The target is a head decoration protein from Pseudomonadota, and the sequence used may be just one domain of it. Proteins of this kind sit on the outside of bacteriophage capsids.

Target sequence: MTVLTQPPGMGDVLKYELNPNFTRESVTLLAGAAYPVGAVLGRITASGKYKLATSGGTDGAQTAAAVLLYAVDATAADASALVVTRGPAIVSKAALVFDATVDDPAKTVTKHGQLTALGIIPRDTA

The binder was a 121-residue nanobody (VHH), numbered here sequentially along its chain rather than by an antibody scheme.

Starting sequence: QVQLQESGGGVVGPGGSLRLACAFSGRTDILYIIAWFRQTPGEERDFVAAIIWSTDPASYGDFVEGRFTITRDNAKNTVNLQMNFLKPEDTADYYCAAMALDSPDYDFDYWGQGTQVTVSS

Computed backbone of the complex, before any changes:
Amino acid sequence: MTVLTQPPGMGDVLKYELNPNFTRESVTLLAGAAYPVGAVLGRITASGKYKLATSGGTDGAQTAAAVLLYAVDATAADASALVVTRGPAIVSKAALVFDATVDDPAKTVTKHGQLTALGIIPRDTA
Amino acid sequence: QVQLQESGGGVVGPGGSLRLACAFSGRTDILYIIAWFRQTPGEERDFVAAIIWSTDPASYGDFVEGRFTITRDNAKNTVNLQMNFLKPEDTADYYCAAMALDSPDYDFDYWGQGTQVTVSS
């Protein structure tokens, strides 16, 4: 049975944020993908652009660096996005979206730890 | 449990400086956010500044306008608020407060007793 639901919104991912003026940044998302709300992003060192944070690799995006607040379609071109890059902020674990390379629980826990190092706390009950 | 104690309040002239300190004892491994709030009688508490216990990001209320700096010293279990260019409207009771990493309602559950700052004209 399929139930029609509202698309995920920022409030589904971001549960607490002390000061949006501090925690949020505008960044560039790398072309080639559509990025959903809650995407866990890494920063490519060479270009400064963000893409889905990978498990493995050496381009810099293997380390989680942000969480996406609004869906952005960058399939055809680079696109601007509003992201949380630092705490104090609490995000819902269930609402986070990962790159296909983050494909087991240990890799997911690693991404949670990387976000925690930024002060962004993933939680089950948030 | 965690205990918080403020110090450093006092009376200062306009344009002066004060340094508030918040000392922590007990279970400091549970701390997530340390914040300063201020309150005048009959008004709601105003957010002043916050810092994450385990990392360096700090954030400030809009009225601060670059005049205050929050810092932490995990080795001494303290968080400090350096207040410069003080104005009469900064007169208030200043409270430090802490939110635990696992706070179920995103609340500041731990509070100090407050320290008075008076900026006399």
């Amino acid at each position: 049975m399929t139930v029609l639901t509202q698309p995920p919104g920022m409030g589904d991912v971001l549960k607490y944020e002390l000061n949006p003026n501090f925690t949020r940044e505008s960044v560039t998302l790398l072309a080639g993908a559509a990025y959903p709300v809650g995407a866990v992003l890494g920063r490519i060192t060479a270009s400064g652009k963000y893409k889905l944070a990978t498990s493995g690799g050496t381009d810099g995006a293997q380390t989680a660096a942000a969480v996406l607040l609004y869906a952005v379609d960058a399939t055809a071109a680079d696109a601007s996005a509003l992201v949380v890059t630092r705490g104090p902020a609490i995000v819902s674990k269930a609402a986070l979206v990962f790159d296909a390379t983050v494909d087991d629980p240990a890799k997911t826990v690693t991404k949670h730890g990387q976000l925690t190092a930024l002060g962004i706390i993933p939680r089950d009950t948030a | 449990q965690v205990q918080l104690q403020e110090s450093g309040g006092g009376v200062v002239g306009p344009g002066g400086s004060l340094r508030l300190a918040c000392a922590f004892s007990g279970r400091t491994d549970i701390l997530y956010i340390i914040a300063w709030f201020r309150q005048t009688p009959g008004e709601e508490r105003d957010f002043v500044a916050a810092i994450i216990w385990s990392t360096d990001p700090a954030s400030y209320g809009d009225f601060v306008e670059g005049r205050f700096t929050i810092t932490r010293d995990n080795a001494k279990n303290t968080v400090n608020l350096q207040m410069n260019f003080l104005k009469p409207e900064d007169t208030a009771d200043y409270y430090c407060a802490a939110m635990a990493l696992d706070s179920p309602d995103y609340d500041f559950d731990y509070w100090g007793q407050g320290t008075q700052v008076t900026v006399s004209s």

The site on the target included strand residues Lys15, Tyr16, Ala89, Ile90, Ile121 and Arg123, helical residues Phe22 and Thr116 to Leu118, and loop residues Leu18, Gly87, Pro88, Gly119 and Thr125. All structures and binding effects below are computed estimates that only experiments could confirm. Each trial was compared with the parent sequence, meaning the best design up to that point.

## Trial 1: S103Y

S103Y put a large aromatic ring in place of a small CDR3 serine. The starting design had no reliable pose on the target, so Ser103 had no assignable contacts. The mutation was predicted to be damaging. The variant also lacked a dependable pose, leaving no contacts to explain the result.

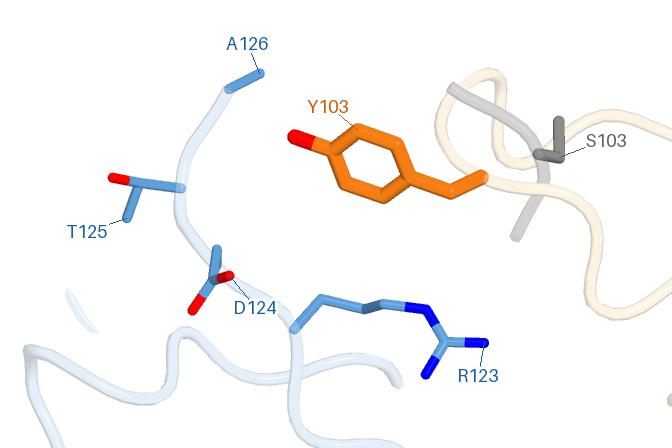
S103Y near target Arg123, Asp124, Thr125 and Ala126, with the old side chain in gray, the new one in orange and target residues in blue. Dashes in these pictures mark polar contacts in a single prediction; a bond that most other predictions lack is treated as absent in the text.

## Trial 2: S59R and Y106Q

S59R added a positive charge to CDR2, while Y106Q replaced a CDR3 ring with a polar amide. Neither original residue had known partners. Together they were predicted to be damaging. Placement on the target stayed uncertain, and the effects of the two mutations could not be separated.

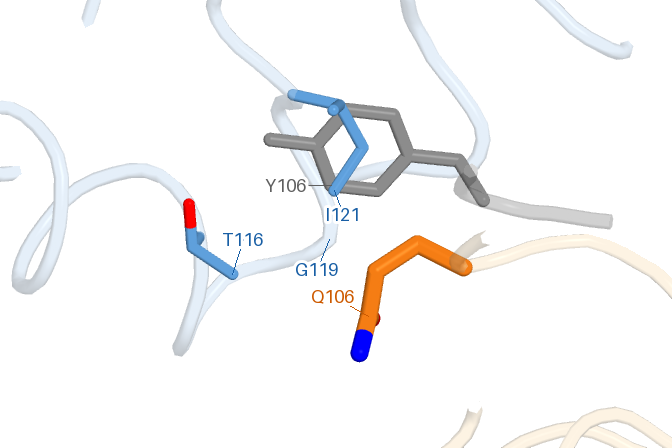
Y106Q with target Thr116, Gly119 and Ile121, the old binder laid onto the new pose.

## Trial 3: I33L

In CDR1, I33L moved a side-chain branch one carbon away from the backbone, at a position with no established contacts. This was predicted to be tolerated, with essentially no change, and the parent sequence was retained. Leu33 did, however, rest against target Tyr16 and Pro88 in the model. Leucine's shape may suit those nonpolar rings, though it brought no overall gain alone.

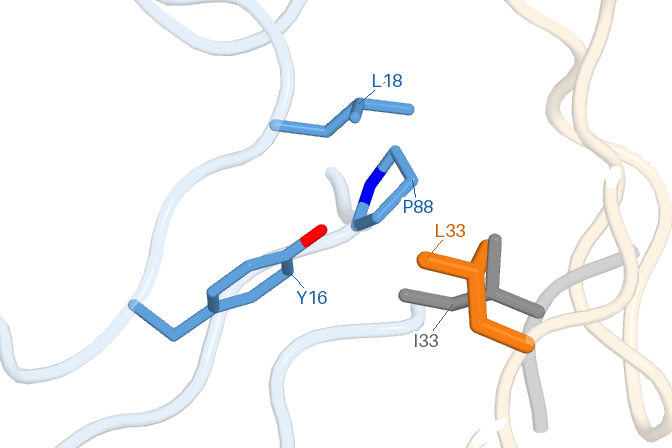
I33L with target Tyr16, Leu18 and Pro88.

## Trial 4: L101E

L101E exchanged a hydrophobic CDR3 residue, whose partners were undefined, for an acidic one. The prediction was a damaging effect. Charged groups are costly to bury, but without a credible pose that explanation remained a guess.

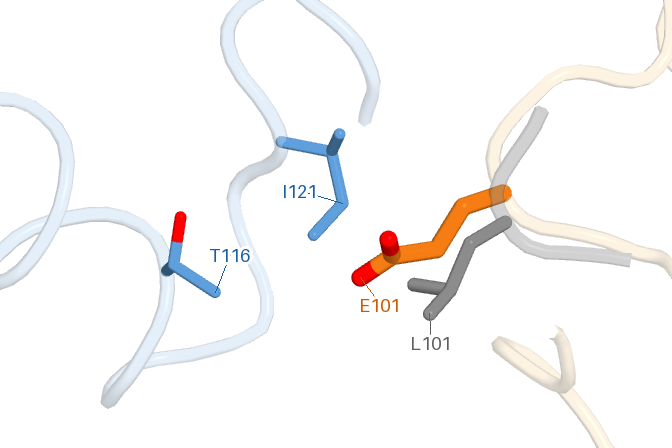
L101E with target Thr116 and Ile121.

## Trial 5: T55D

Thr55 in CDR2 likewise had no known contacts when T55D gave this position a negative charge. The mutation was predicted to be damaging. No trustworthy complex emerged to show why.

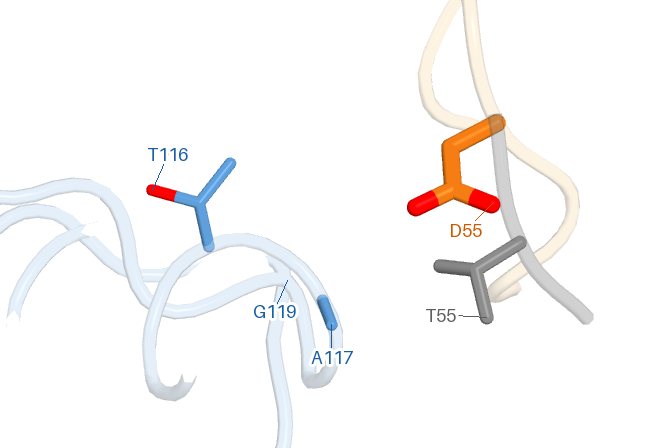
T55D with target Thr116, Ala117 and Gly119.

## Trial 6: Y32F

Y32F removed only the hydroxyl from Tyr32, a CDR1 residue not yet reliably placed against the target. Even this small deletion was predicted to be damaging. The pose remained unresolved, but the result suggested that the hydroxyl mattered.

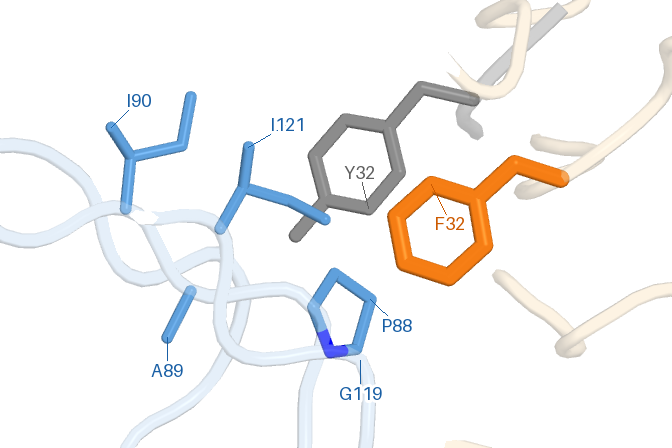
Y32F with target Pro88, Ala89, Ile90, Gly119 and Ile121.

## Trial 7: I33L and T55V

This trial paired I33L with T55V, which replaced a threonine hydroxyl with a methyl group. Neither Ile33 nor Thr55 had defined contacts in the parent sequence. The pair was predicted to be strongly advantageous, and both mutations were carried forward.

Leu33 again lay against target Tyr16 and Pro88, and Val55 met Ala117. Because I33L alone had been neutral, adding valine made the difference, although whether it needed Leu33 was untested. A nonpolar side chain probably suited the small hydrophobic Ala117, which would also fit the poorer result with aspartate at position 55.

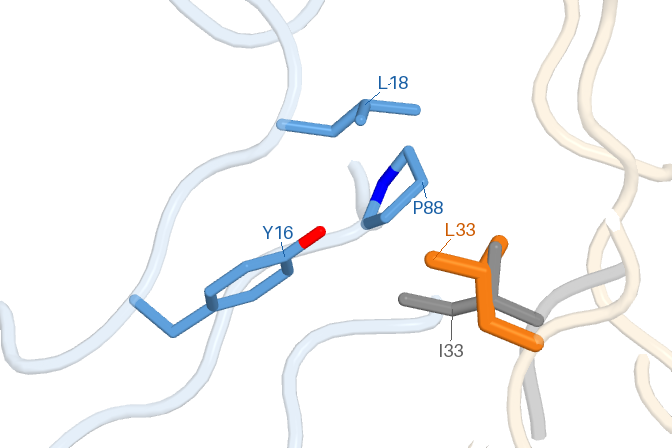
I33L with target Tyr16, Leu18 and Pro88.

## Trial 8: Y106N

In the new parent sequence, Tyr106 of CDR3 packed against target Lys15, Tyr16, Ile90 and Arg123. Y106N replaced it with a short amide, and was predicted to be severely damaging. The binder lost its defined pose. A broad ring can cover both hydrophobic residues and the aliphatic stems of lysine and arginine, a surface asparagine was probably too small and polar to span.

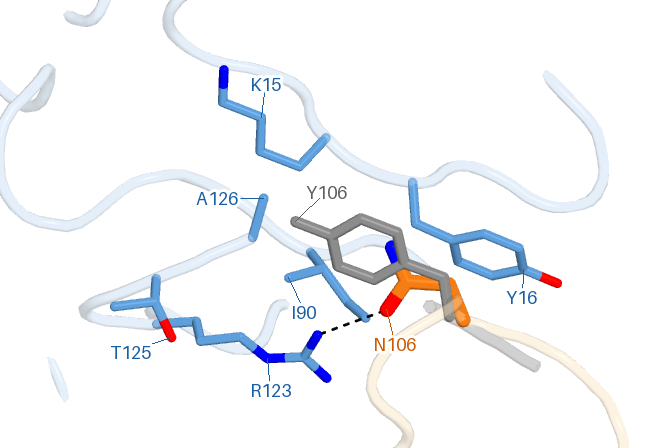
Y106N with target Lys15, Tyr16, Ile90, Arg123, Thr125 and Ala126.

## Trial 9: D102Y

D102Y substituted a bulky, neutral ring for a CDR3 aspartate that only grazed target Arg123. A strongly damaging effect was predicted, and the variant could not be placed reliably. So light a contact did not explain so large a loss. The aspartate may have offered longer-range attraction to the arginine or helped shape the loop.

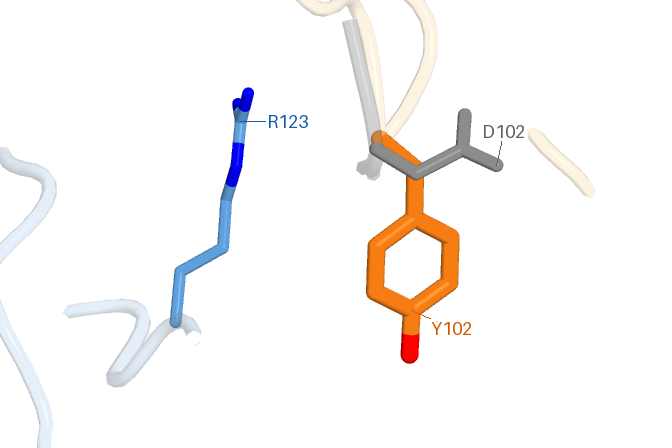
D102Y with target Arg123.

## Trial 10: D56E and P104F

D56E lengthened an acidic CDR2 residue that made no consistent target contact. P104F replaced a CDR3 proline that brushed target Arg123. The combination was predicted to be damaging.

Glu56 still found no stable partner, and Phe104 remained at the edge of Arg123. Elsewhere, binder Ser59 gained a hydrogen bond to target Asn19, so the contacts did not account for the decline. Losing proline may have loosened CDR3, but neither mutation was tested alone.

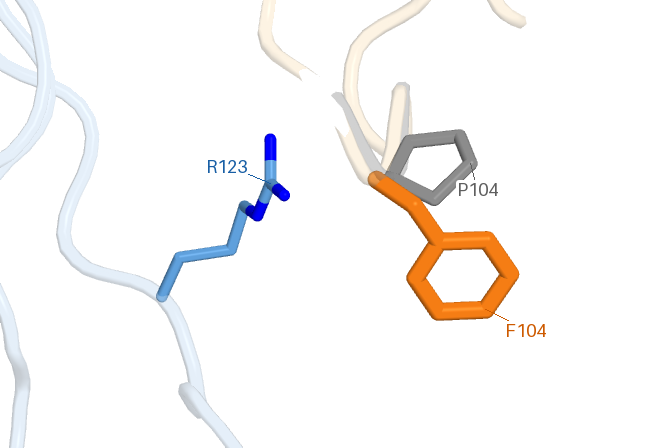
P104F with target Arg123.

## Trial 11: Y32V

Tyr32 now lay against target Pro88, Ile90 and Ile121 and hydrogen-bonded to the backbone of Ala89 and Gly119. Y32V shortened it to a branched, nonpolar side chain. This was predicted to be highly damaging. No dependable pose survived, presumably because valine had neither the ring's reach nor its hydroxyl.

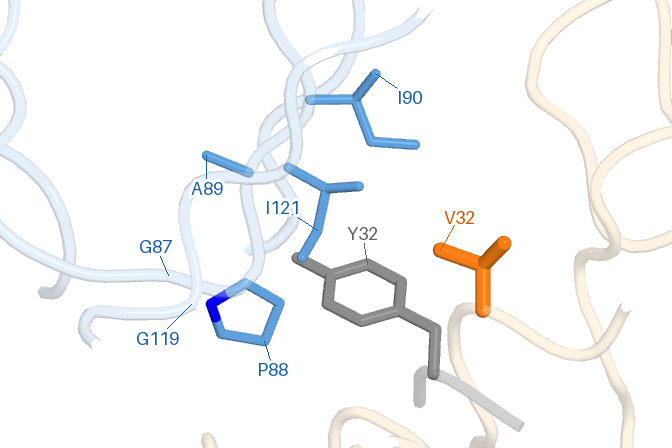
Y32V with target Gly87, Pro88, Ala89, Ile90, Gly119 and Ile121.

## Trial 12: D102Q

D102Q replaced Asp102, still in marginal contact with target Arg123, with a neutral amide. The mutation was predicted to be damaging, though less so than tyrosine. Gln102 kept the same faint contact. Both replacements removed a negative charge near the arginine, a plausible shared cause, and tyrosine's bulk may have added to the cost.

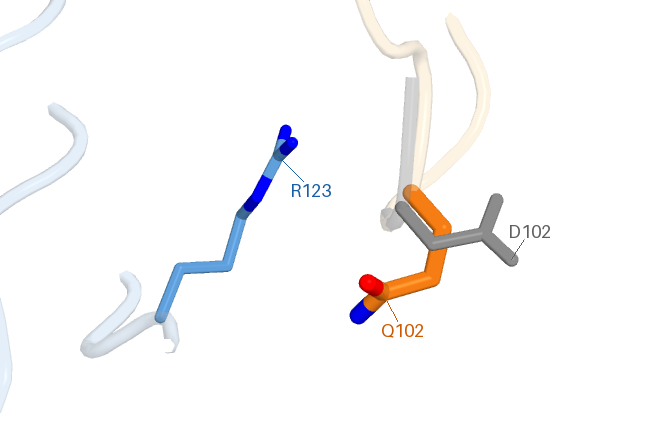
D102Q with target Arg123.

## Trial 13: S54F

Ser54 in CDR2 had no lasting contact with the target, and S54F gave the position a large hydrophobic ring. The change was predicted to be advantageous and entered the parent sequence. Phe54 packed against target Thr116 and Ile121. It likely extended the interface over nonpolar surface that serine was too short to reach.

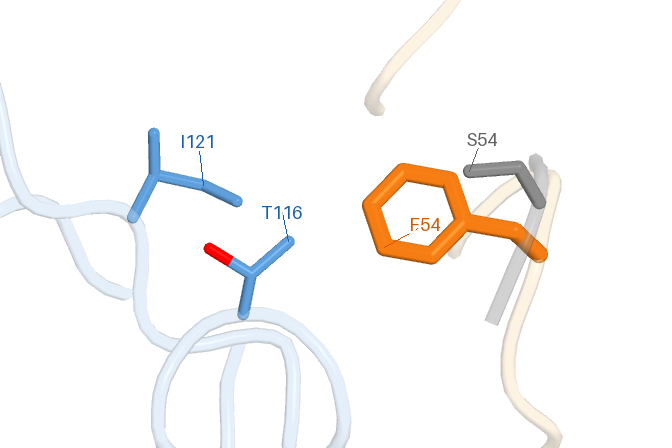
S54F with target Thr116 and Ile121.

## Trial 14: Y32Q

Y32Q put a flexible amide in place of Tyr32, which still packed against target Pro88, Ile90 and Ile121 and bonded to the Ala89 and Gly119 backbone. The predicted effect was severely damaging, and the pose became unreliable. Glutamine could offer hydrogen bonds but no ring, whereas phenylalanine, tried in the starting design, offered a ring but no hydroxyl. Together with valine, these results suggested that the position needed both features.

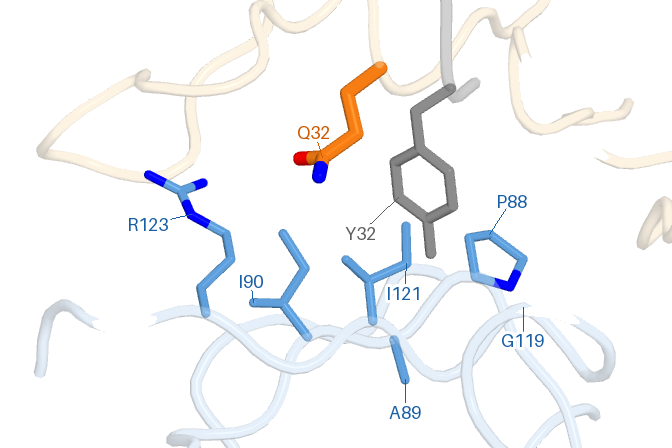
Y32Q with target Pro88, Ala89, Ile90, Gly119, Ile121 and Arg123.

## Trial 15: A58S

A58S added a hydroxyl to a CDR2 alanine that lightly touched target Phe22. It was predicted to be advantageous and was kept. Ser58 itself made no persistent target contact. Instead, binder Pro57 lost its packing against Phe22, while framework Tyr60 gained packing against Phe22 and Pro88. The benefit was therefore probably indirect, arising from a shift in how this stretch of the binder sat.

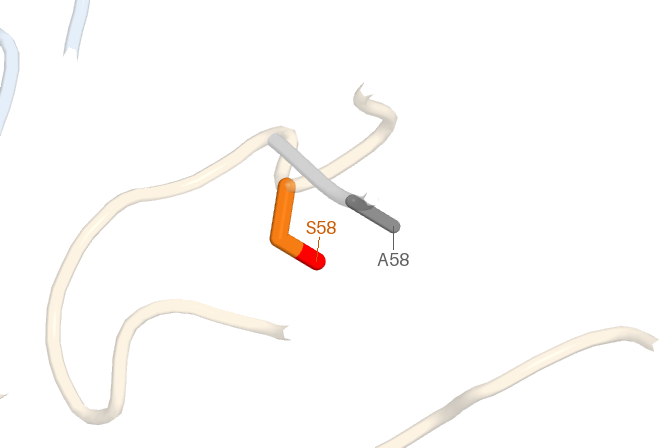
A58S, with the old binder laid onto the new pose and no target residue close enough to be drawn.

## The resulting design

The best design carried I33L, S54F, T55V and A58S. It was predicted to be far better than the starting sequence, with a confidently modelled interface.

Final sequence: QVQLQESGGGVVGPGGSLRLACAFSGRTDILYLIAWFRQTPGEERDFVAAIIWFVDPSSYGDFVEGRFTITRDNAKNTVNLQMNFLKPEDTADYYCAAMALDSPDYDFDYWGQGTQVTVSS

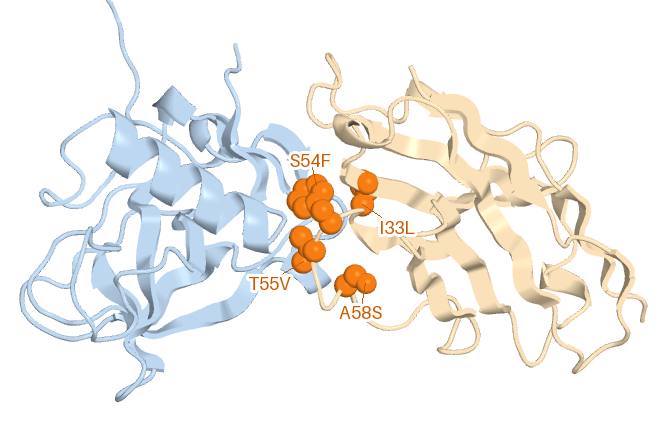
The whole final complex, with the target in pale blue, the binder in pale orange and side chains that differ from the start as orange spheres.

## What the target wants from a binder

The predictions favored a largely hydrophobic interface built around two binder tyrosines. Position 32 needed a ring for target Pro88, Ile90 and Ile121, plus a hydroxyl for the Ala89 and Gly119 backbone. Position 106 appeared to need a broad ring across target Lys15, Tyr16, Ile90 and Arg123.

Nonpolar side chains were favored around these anchors: Leu33 against target Tyr16 and Pro88, Phe54 against Thr116 and Ile121, and Val55, which finally lay against Leu118. Serine was preferred to alanine at position 58, and aspartate to the neutral residues tried at 102.

The final model also placed binder Leu101 on target Ile121 and hydrogen-bonded the Ser103 backbone to Arg123. Binder Phe47 met target Leu18, Ile52 met Gly87 and Pro88, Tyr60 met those residues and Phe22, and Met99 met Tyr16, although none of these four positions was varied.

The predictions argued against replacing either anchor tyrosine or putting bulky rings at 102 or 103. They also disfavored acidic residues at 55 or 101, though the evidence at 55, 101 and 103 came from comparisons without a reliable pose.